Client: How does a binder grip a surface where small alanines sit among acidic and basic side chains? That is the problem posed by this DUF2622 domain-containing protein from Pseudomonadota.

The target sequence is: MANFTVRVELHNASSNDYENLHERMEAADFSRTITTTSGEVYHLPNAEYSYSGNKTIEYVRDLARDTAKRVKPNPAILVTKSDGTRRWSGLDED

My starting nanobody is: EVQLVESGGGVVQPGGSLRLSCVASRITRKLKTMAWYRQTPGNQRDWLATILLDGDTFYADSVKGRFTVSRDNAKNTVYLQMNSLRPEDTALYYCRDSEHQYWGQGTLVTVSS

The two are predicted to dock like this:
Amino acid sequence: MANFTVRVELHNASSNDYENLHERMEAADFSRTITTTSGEVYHLPNAEYSYSGNKTIEYVRDLARDTAKRVKPNPAILVTKSDGTRRWSGLDED
Amino acid sequence: EVQLVESGGGVVQPGGSLRLSCVASRITRKLKTMAWYRQTPGNQRDWLATILLDGDTFYADSVKGRFTVSRDNAKNTVYLQMNSLRPEDTALYYCRDSEHQYWGQGTLVTVSS
Repeated sequence: MANFTVRVELHNASSNDYENLHERMEAADFSRTITTTSGEVYHLPNAEYSYSGNKTIEYVRDLARDTAKRVKPNPAILVTKSDGTRRWSGLDED
Repeated sequence: EVQLVESGGGVVQPGGSLRLSCVASRITRKLKTMAWYRQTPGNQRDWLATILLDGDTFYADSVKGRFTVSRDNAKNTVYLQMNSLRPEDTALYYCRDSEHQYWGQGTLVTVSS
């Protein structure tokens, strides 16, 4: 089980395009939230996603790219594999 | 709350086909995004396929080209057509409403050589 943080940037995109992105990313098994060990749920920054699974970083990158391409061409995708710890400030609680 | 019931599982030989159904009841609002997952003992549930209200579909690489998700909104039912089944597809199959954490009891698919 590994956790990944995924950032997506769409080019020449409206706020509606980003709403469509969020829906499709969640449909493809990405989450807009992270959950603490105590069960608290926080929203990630806009166009950031979490992925959890026993998958390679390349699988996660390709799935994110292929999903975002449904909304706009040539999306920018960055995937980072967590070593198990993430820290944040200023995120909205769900 | 929405209640989800999966059916259509069974025993099938490799290369065979099955069609699973997921019927939703106790619906108090429009169901939007629906998904299929499967689980083997000792493992987390694996995402397989998702269908949006508008009919757009998403598939995990492991099932792309072999499984097809569809929906009948008049019957509040989502289907998973599984073709070219392999022994590694043996699992308990669940459907999920994306807005809820509820899962049905699952329907067992066994692919035996």

Consultant: It has to cover the nonpolar patch while giving the surrounding charges partners or access to water. All structures and effects on binding here come from computation, not experiment. Numbering runs sequentially along each chain, without an antibody scheme.

The target presents a helix carrying E23, R24, E26, A27 and A28, then D29 in a loop, with L63 and R70 on another helix. In the binder's CDR2, T50, L52 and F58 lie against the first helix, D54 pairs with R24, and D56 pairs with R24 and R70. Framework W47 covers target A28 and D29. This design is our first reference, the best so far against which a variant is compared.

Client: What does T57S do in the binder's CDR2?

Consultant: Predicted binding is greatly reduced. T57 hydrogen-bonds to target R70 through its backbone, and with serine the binder has no reliable placement. Serine has the same backbone, so the contact does not explain this. The missing methyl group may help shape the loop.

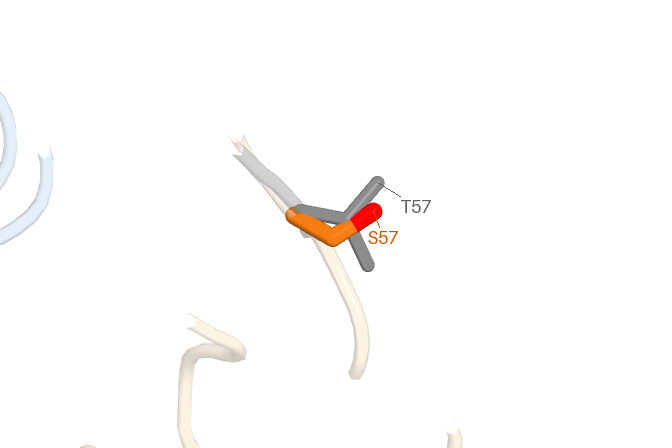
T57S overlaid on the earlier pose, with the old side chain in gray and the new in orange; target residues, blue in these close-ups, are too distant to appear. The close-ups each come from a single predicted structure, whose polar contacts are dashed; the text counts only contacts that most of the models share.

Client: And T50Y/F58D, both in CDR2?

Consultant: Computed binding goes up, and this becomes the reference. T50 touched target A27 and hydrogen-bonded to its backbone, whereas Y50 spreads over R24, A27 and A28 and hydrogen-bonds to R24. F58 lay against R24, A27 and R70, whereas D58 forms a salt bridge with R70. Plausibly the new ring takes over covering the helix while the acid answers the charge, though the pair cannot be credited separately.

The pose also shifts. Binder T33 gains contacts with E23 and A27, and Y37 with D29. Binder D54 loses its salt bridge to R24, and D61 leaves target Y59.

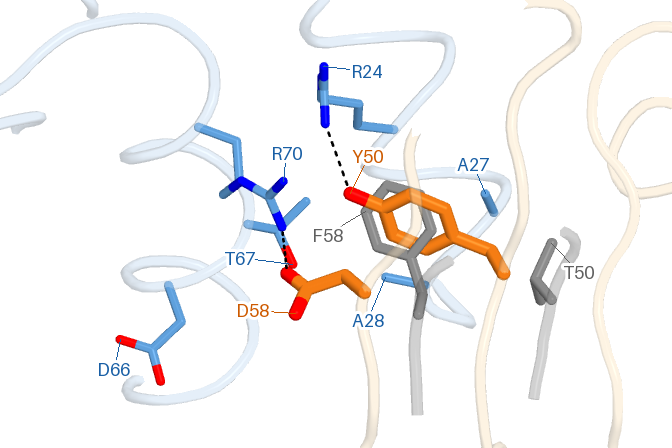
T50Y/F58D with target R24, A27, A28, D66, T67 and R70.

Client: What about R96H/S98D in CDR3?

Consultant: This is expected to be a much weaker binder. In the reference, R96 grazes target E26 and S98 rests against A27, but the variant's position is too uncertain to assign contacts. Removing a positive charge and adding a negative one near E26 could be unfavorable, though either replacement might be responsible.

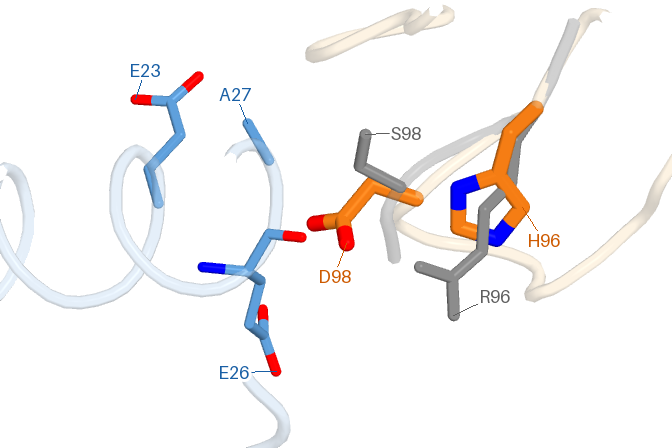
R96H/S98D overlaid on the earlier pose, with target E23, E26 and A27.

Client: Suppose we take Y50T/R96K, in CDR2 and CDR3.

Consultant: The modelled interface deteriorates sharply. T50 keeps only the contact with target A27, giving up R24 and A28, while K96 trades a marginal touch on E26 for a salt bridge with D29. Binder T33 moves from A27 toward E23, Y37 switches its hydrogen bonding to the backbones of A27 and D29, and W47 loses its bond to the A27 backbone. I suspect the lost ring, but the replacements come together. A new salt bridge evidently does not guarantee a gain.

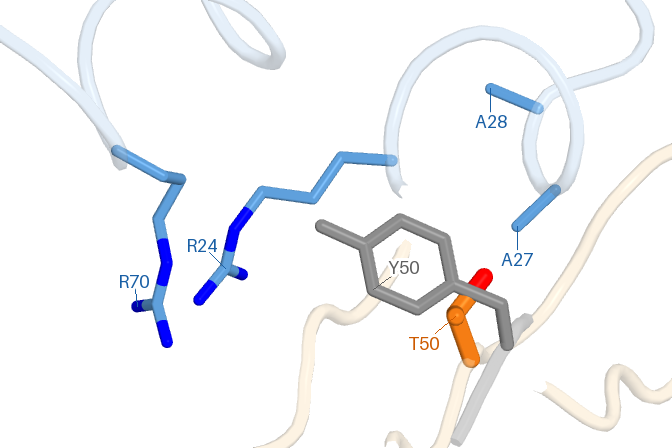
The Y50T replacement with target R24, A27, A28 and R70.

Client: How does R29Y in the binder's CDR1 fare?

Consultant: Predicted affinity rises, so Y29 joins the reference. Neither arginine nor tyrosine makes a persistent contact with the target here, leaving the gain unexplained. An indirect effect on loop shape or overall charge is possible.

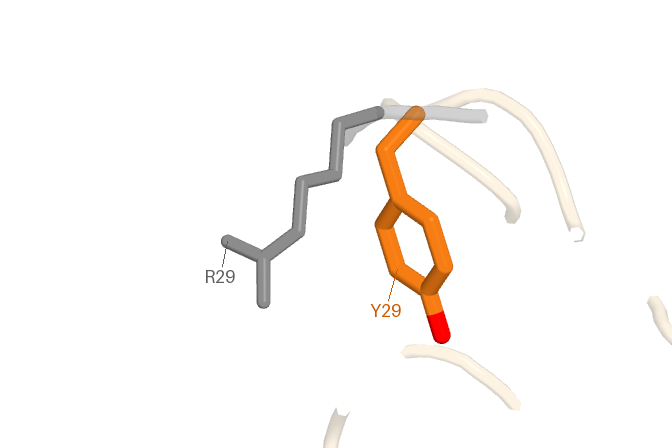
R29Y, with no target residue near enough to be drawn.

Client: What happens with Y50Q/T57I in CDR2?

Consultant: Computed binding goes down steeply. No dependable pose emerges to preserve the hold of Y50 on target R24, A27 and A28, or the backbone bond from T57 to R70. Glutamine lacks tyrosine's flat face, and isoleucine keeps threonine's branching but drops its hydroxyl. Either could matter.

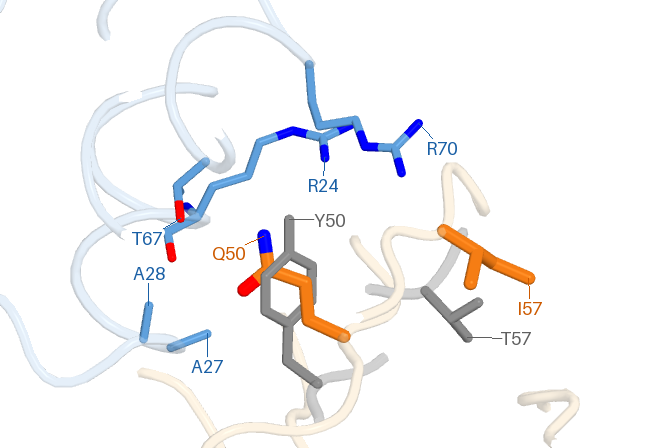
Y50Q/T57I with target R24, A27, A28, T67 and R70.

Client: And S98F by itself, in CDR3?

Consultant: Predicted affinity falls a long way. Serine fits against target A27, but with phenylalanine the binder finds no well-defined position. A hydrophobic ring might seem suited to an alanine, yet there is probably too little room for it.

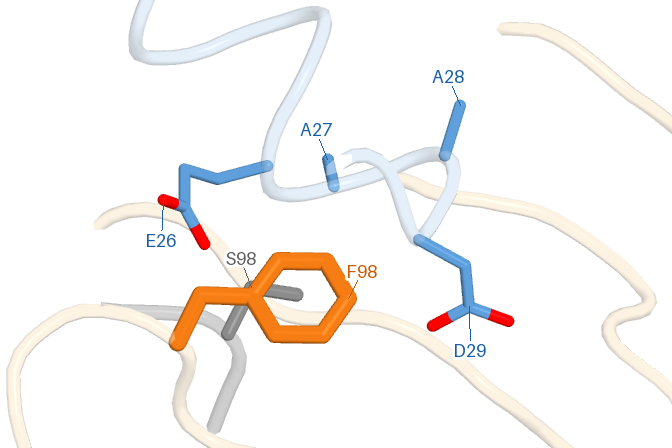
S98F with target E26, A27, A28 and D29.

Client: What about S98Y, which has a hydroxyl as serine does?

Consultant: It too is expected to be a far weaker binder. The serine's contact with target A27 again gives way to an uncertain pose. A hydroxyl at the far end of a ring cannot stand in for one near the backbone, and the result supports the idea of limited space.

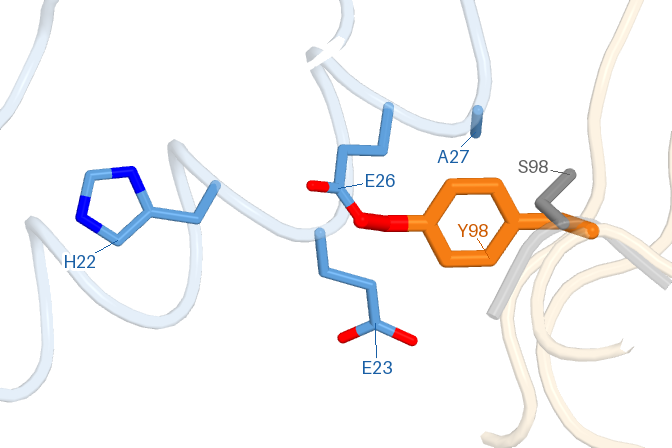
S98Y with target H22, E23, E26 and A27.

Client: What does T33A do in CDR1?

Consultant: The modelled interface improves, and A33 is carried forward in the reference. T33 hydrogen-bonded to target E23 and touched A27, while alanine simply nestles against E23. An exposed glutamate is already well served by water, so that hydrogen bond may have been worth little, and a smaller side chain may let the surfaces settle together.

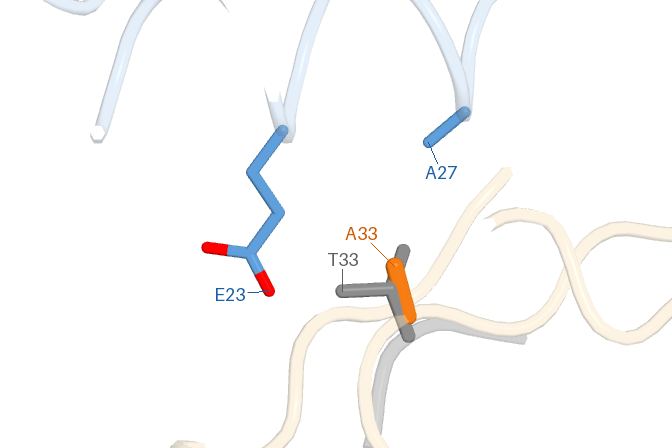
T33A with target E23 and A27.

Client: And Y50N alone, in CDR2?

Consultant: Predicted binding is heavily reduced. Asparagine only brushes target A27, losing the tyrosine's hydrogen bond to R24 and its broad coverage. The pose shifts: binder K32 meets E23, and the backbones of A33 and L53 hydrogen-bond to it, while Y37 leaves D29 and Q44 leaves M1. This single replacement isolates Y50, and suggests that its ring helps seat the whole binder.

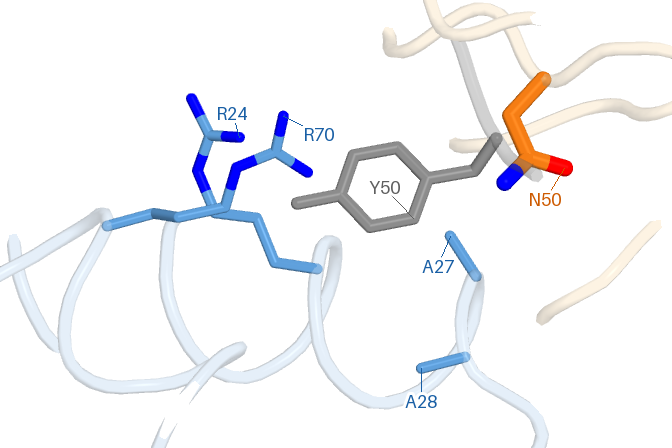
Y50N with target R24, A27, A28 and R70.

Client: How about S98P in CDR3?

Consultant: Predicted binding is essentially unchanged, so the reference keeps serine. Proline retains the contact with target A27 and adds E26, and binder Q44 picks up target G53. The extra contacts bring no clear benefit, but they suggest that a compact residue fits at 98 even without a hydroxyl.

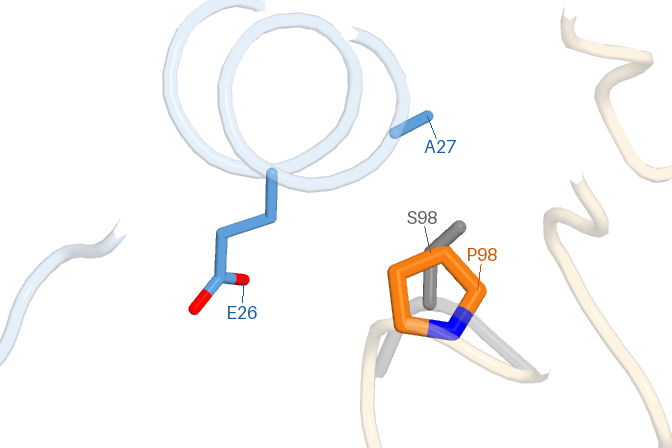
S98P with target E26 and A27.

Client: What is the effect of K32L in CDR1?

Consultant: Computed binding goes down by a wide margin. Lysine and leucine both only skim target E23, but binder A33 loses its contact with E23 and Y50 no longer lies against R24. The lysine may offer longer-range attraction to this acidic stretch, or support the loop. Its slight direct contact understates its apparent importance.

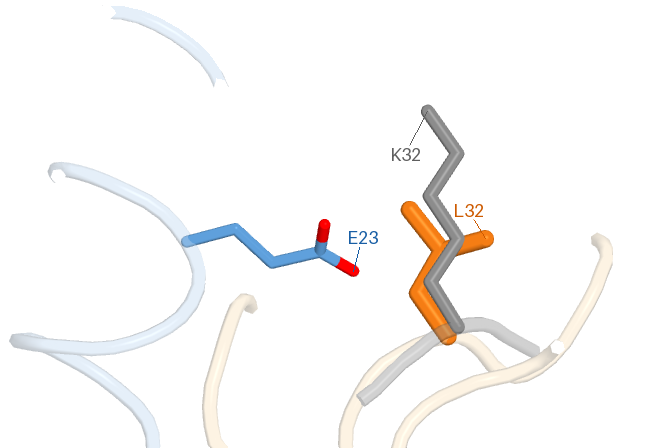
K32L with target E23.

Client: And R96K on its own, in CDR3?

Consultant: The modelled interface holds about level, and R96 stays. Arginine's light touch on target E26 disappears, and lysine finds no lasting partner, not even D29. Either positive residue seems acceptable. That points to Y50T as the likelier cause of the loss in Y50T/R96K, although the reference has since changed.

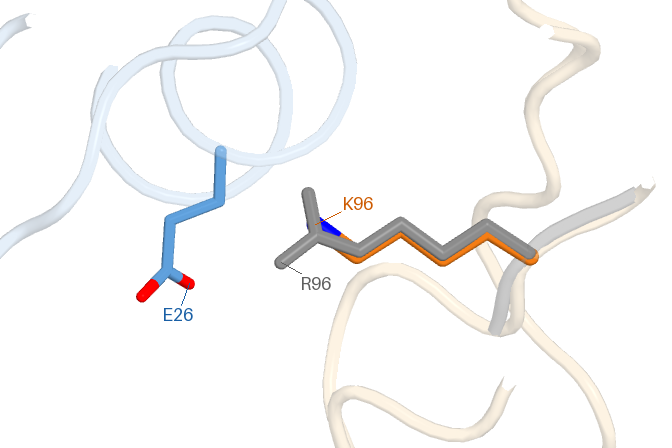
R96K with target E26.

Client: What about Y50L/S98N, in CDR2 and CDR3?

Consultant: Predicted affinity falls drastically. The reference has Y50 across target R24, A27 and A28 and S98 against A27, while the variant has no trustworthy docked arrangement. Leucine cannot make the tyrosine's hydrogen bond, and asparagine may crowd position 98, but their effects cannot be separated.

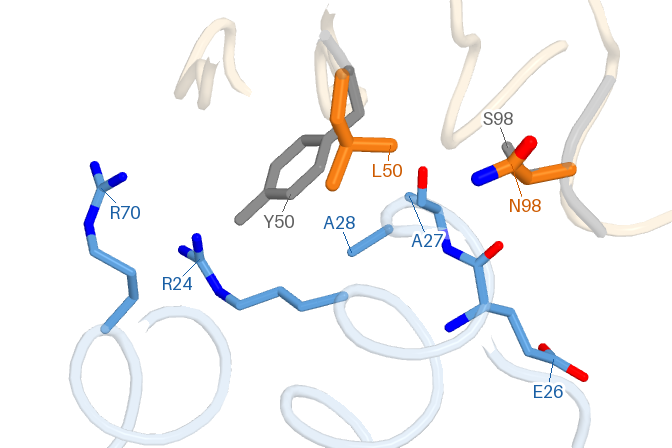
Y50L/S98N overlaid on the earlier pose, with target R24, E26, A27, A28 and R70.

Client: What if D58F restores the original CDR2 residue?

Consultant: That is expected to be a much weaker binder. The salt bridge to target R70 goes, and phenylalanine makes only glancing contact with L63. The pose shifts, binder A33 leaves E23, and Q44 loses a hydrogen bond to the backbone of target N54. Phenylalanine does not regain its original seat, perhaps because Y50 now occupies part of it. Alongside Y50, the aspartate matters in its own right.

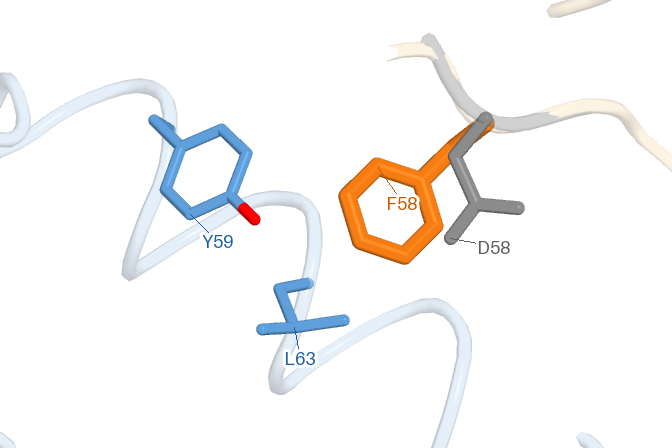
D58F with the old binder laid onto the new pose, showing target Y59 and L63.

Client: And S98R in CDR3?

Consultant: The modelled interface deteriorates greatly. Arginine gives up serine's contact with target A27, lies along E26 and hydrogen-bonds to the backbones of E26 and F30. Despite the nearby acids, it forms no salt bridge. As with the rings, accommodating its bulk probably costs more than it returns.

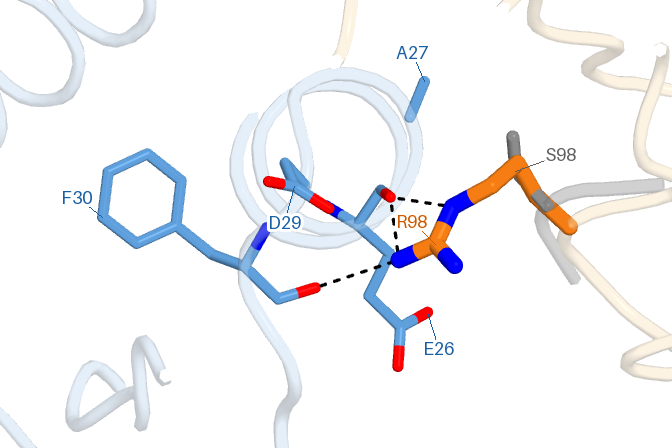
S98R with target E26, A27, D29 and F30.

Client: Which design comes out best overall?

Consultant: The one carrying R29Y/T33A/T50Y/F58D. Its predicted binding is greatly improved over the start, and its interface is modelled with confidence.

Its sequence is: EVQLVESGGGVVQPGGSLRLSCVASRITYKLKAMAWYRQTPGNQRDWLAYILLDGDTDYADSVKGRFTVSRDNAKNTVYLQMNSLRPEDTALYYCRDSEHQYWGQGTLVTVSS

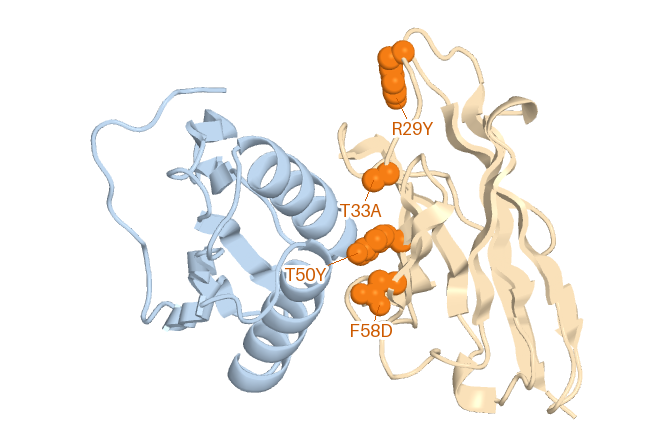
The final complex, with the target in pale blue, the binder in pale orange and side chains that differ from the start as orange spheres.

Client: So what does this target want from a binder?

Consultant: The predictions favor aromatic cover over the target's alanines, with acids facing its arginines. Binder Y50 spans R24, A27 and A28, and W47 covers A28, D29 and L63 while hydrogen-bonding to the A27 backbone. D56 pairs with R24 and R70, D58 with R70, and the T57 backbone bonds to R70 too. Around that core, binder L52 meets E23 and R24, Y37 meets D29, Q44 reaches M1 and N54, and D46 pairs with K55, though these positions, like 47 and 56, are not varied here.

They also favor compact residues facing the helix: alanine at binder position 33, and serine or proline at 98. Lysine at 32, threonine at 57 and tyrosine at 29 are preferred for less evident reasons, and either arginine or lysine serves at 96. They argue against shrinking Y50, putting phenylalanine in place of D58, adding bulk at 98, or assuming that an extra hydrogen bond or salt bridge makes a better design.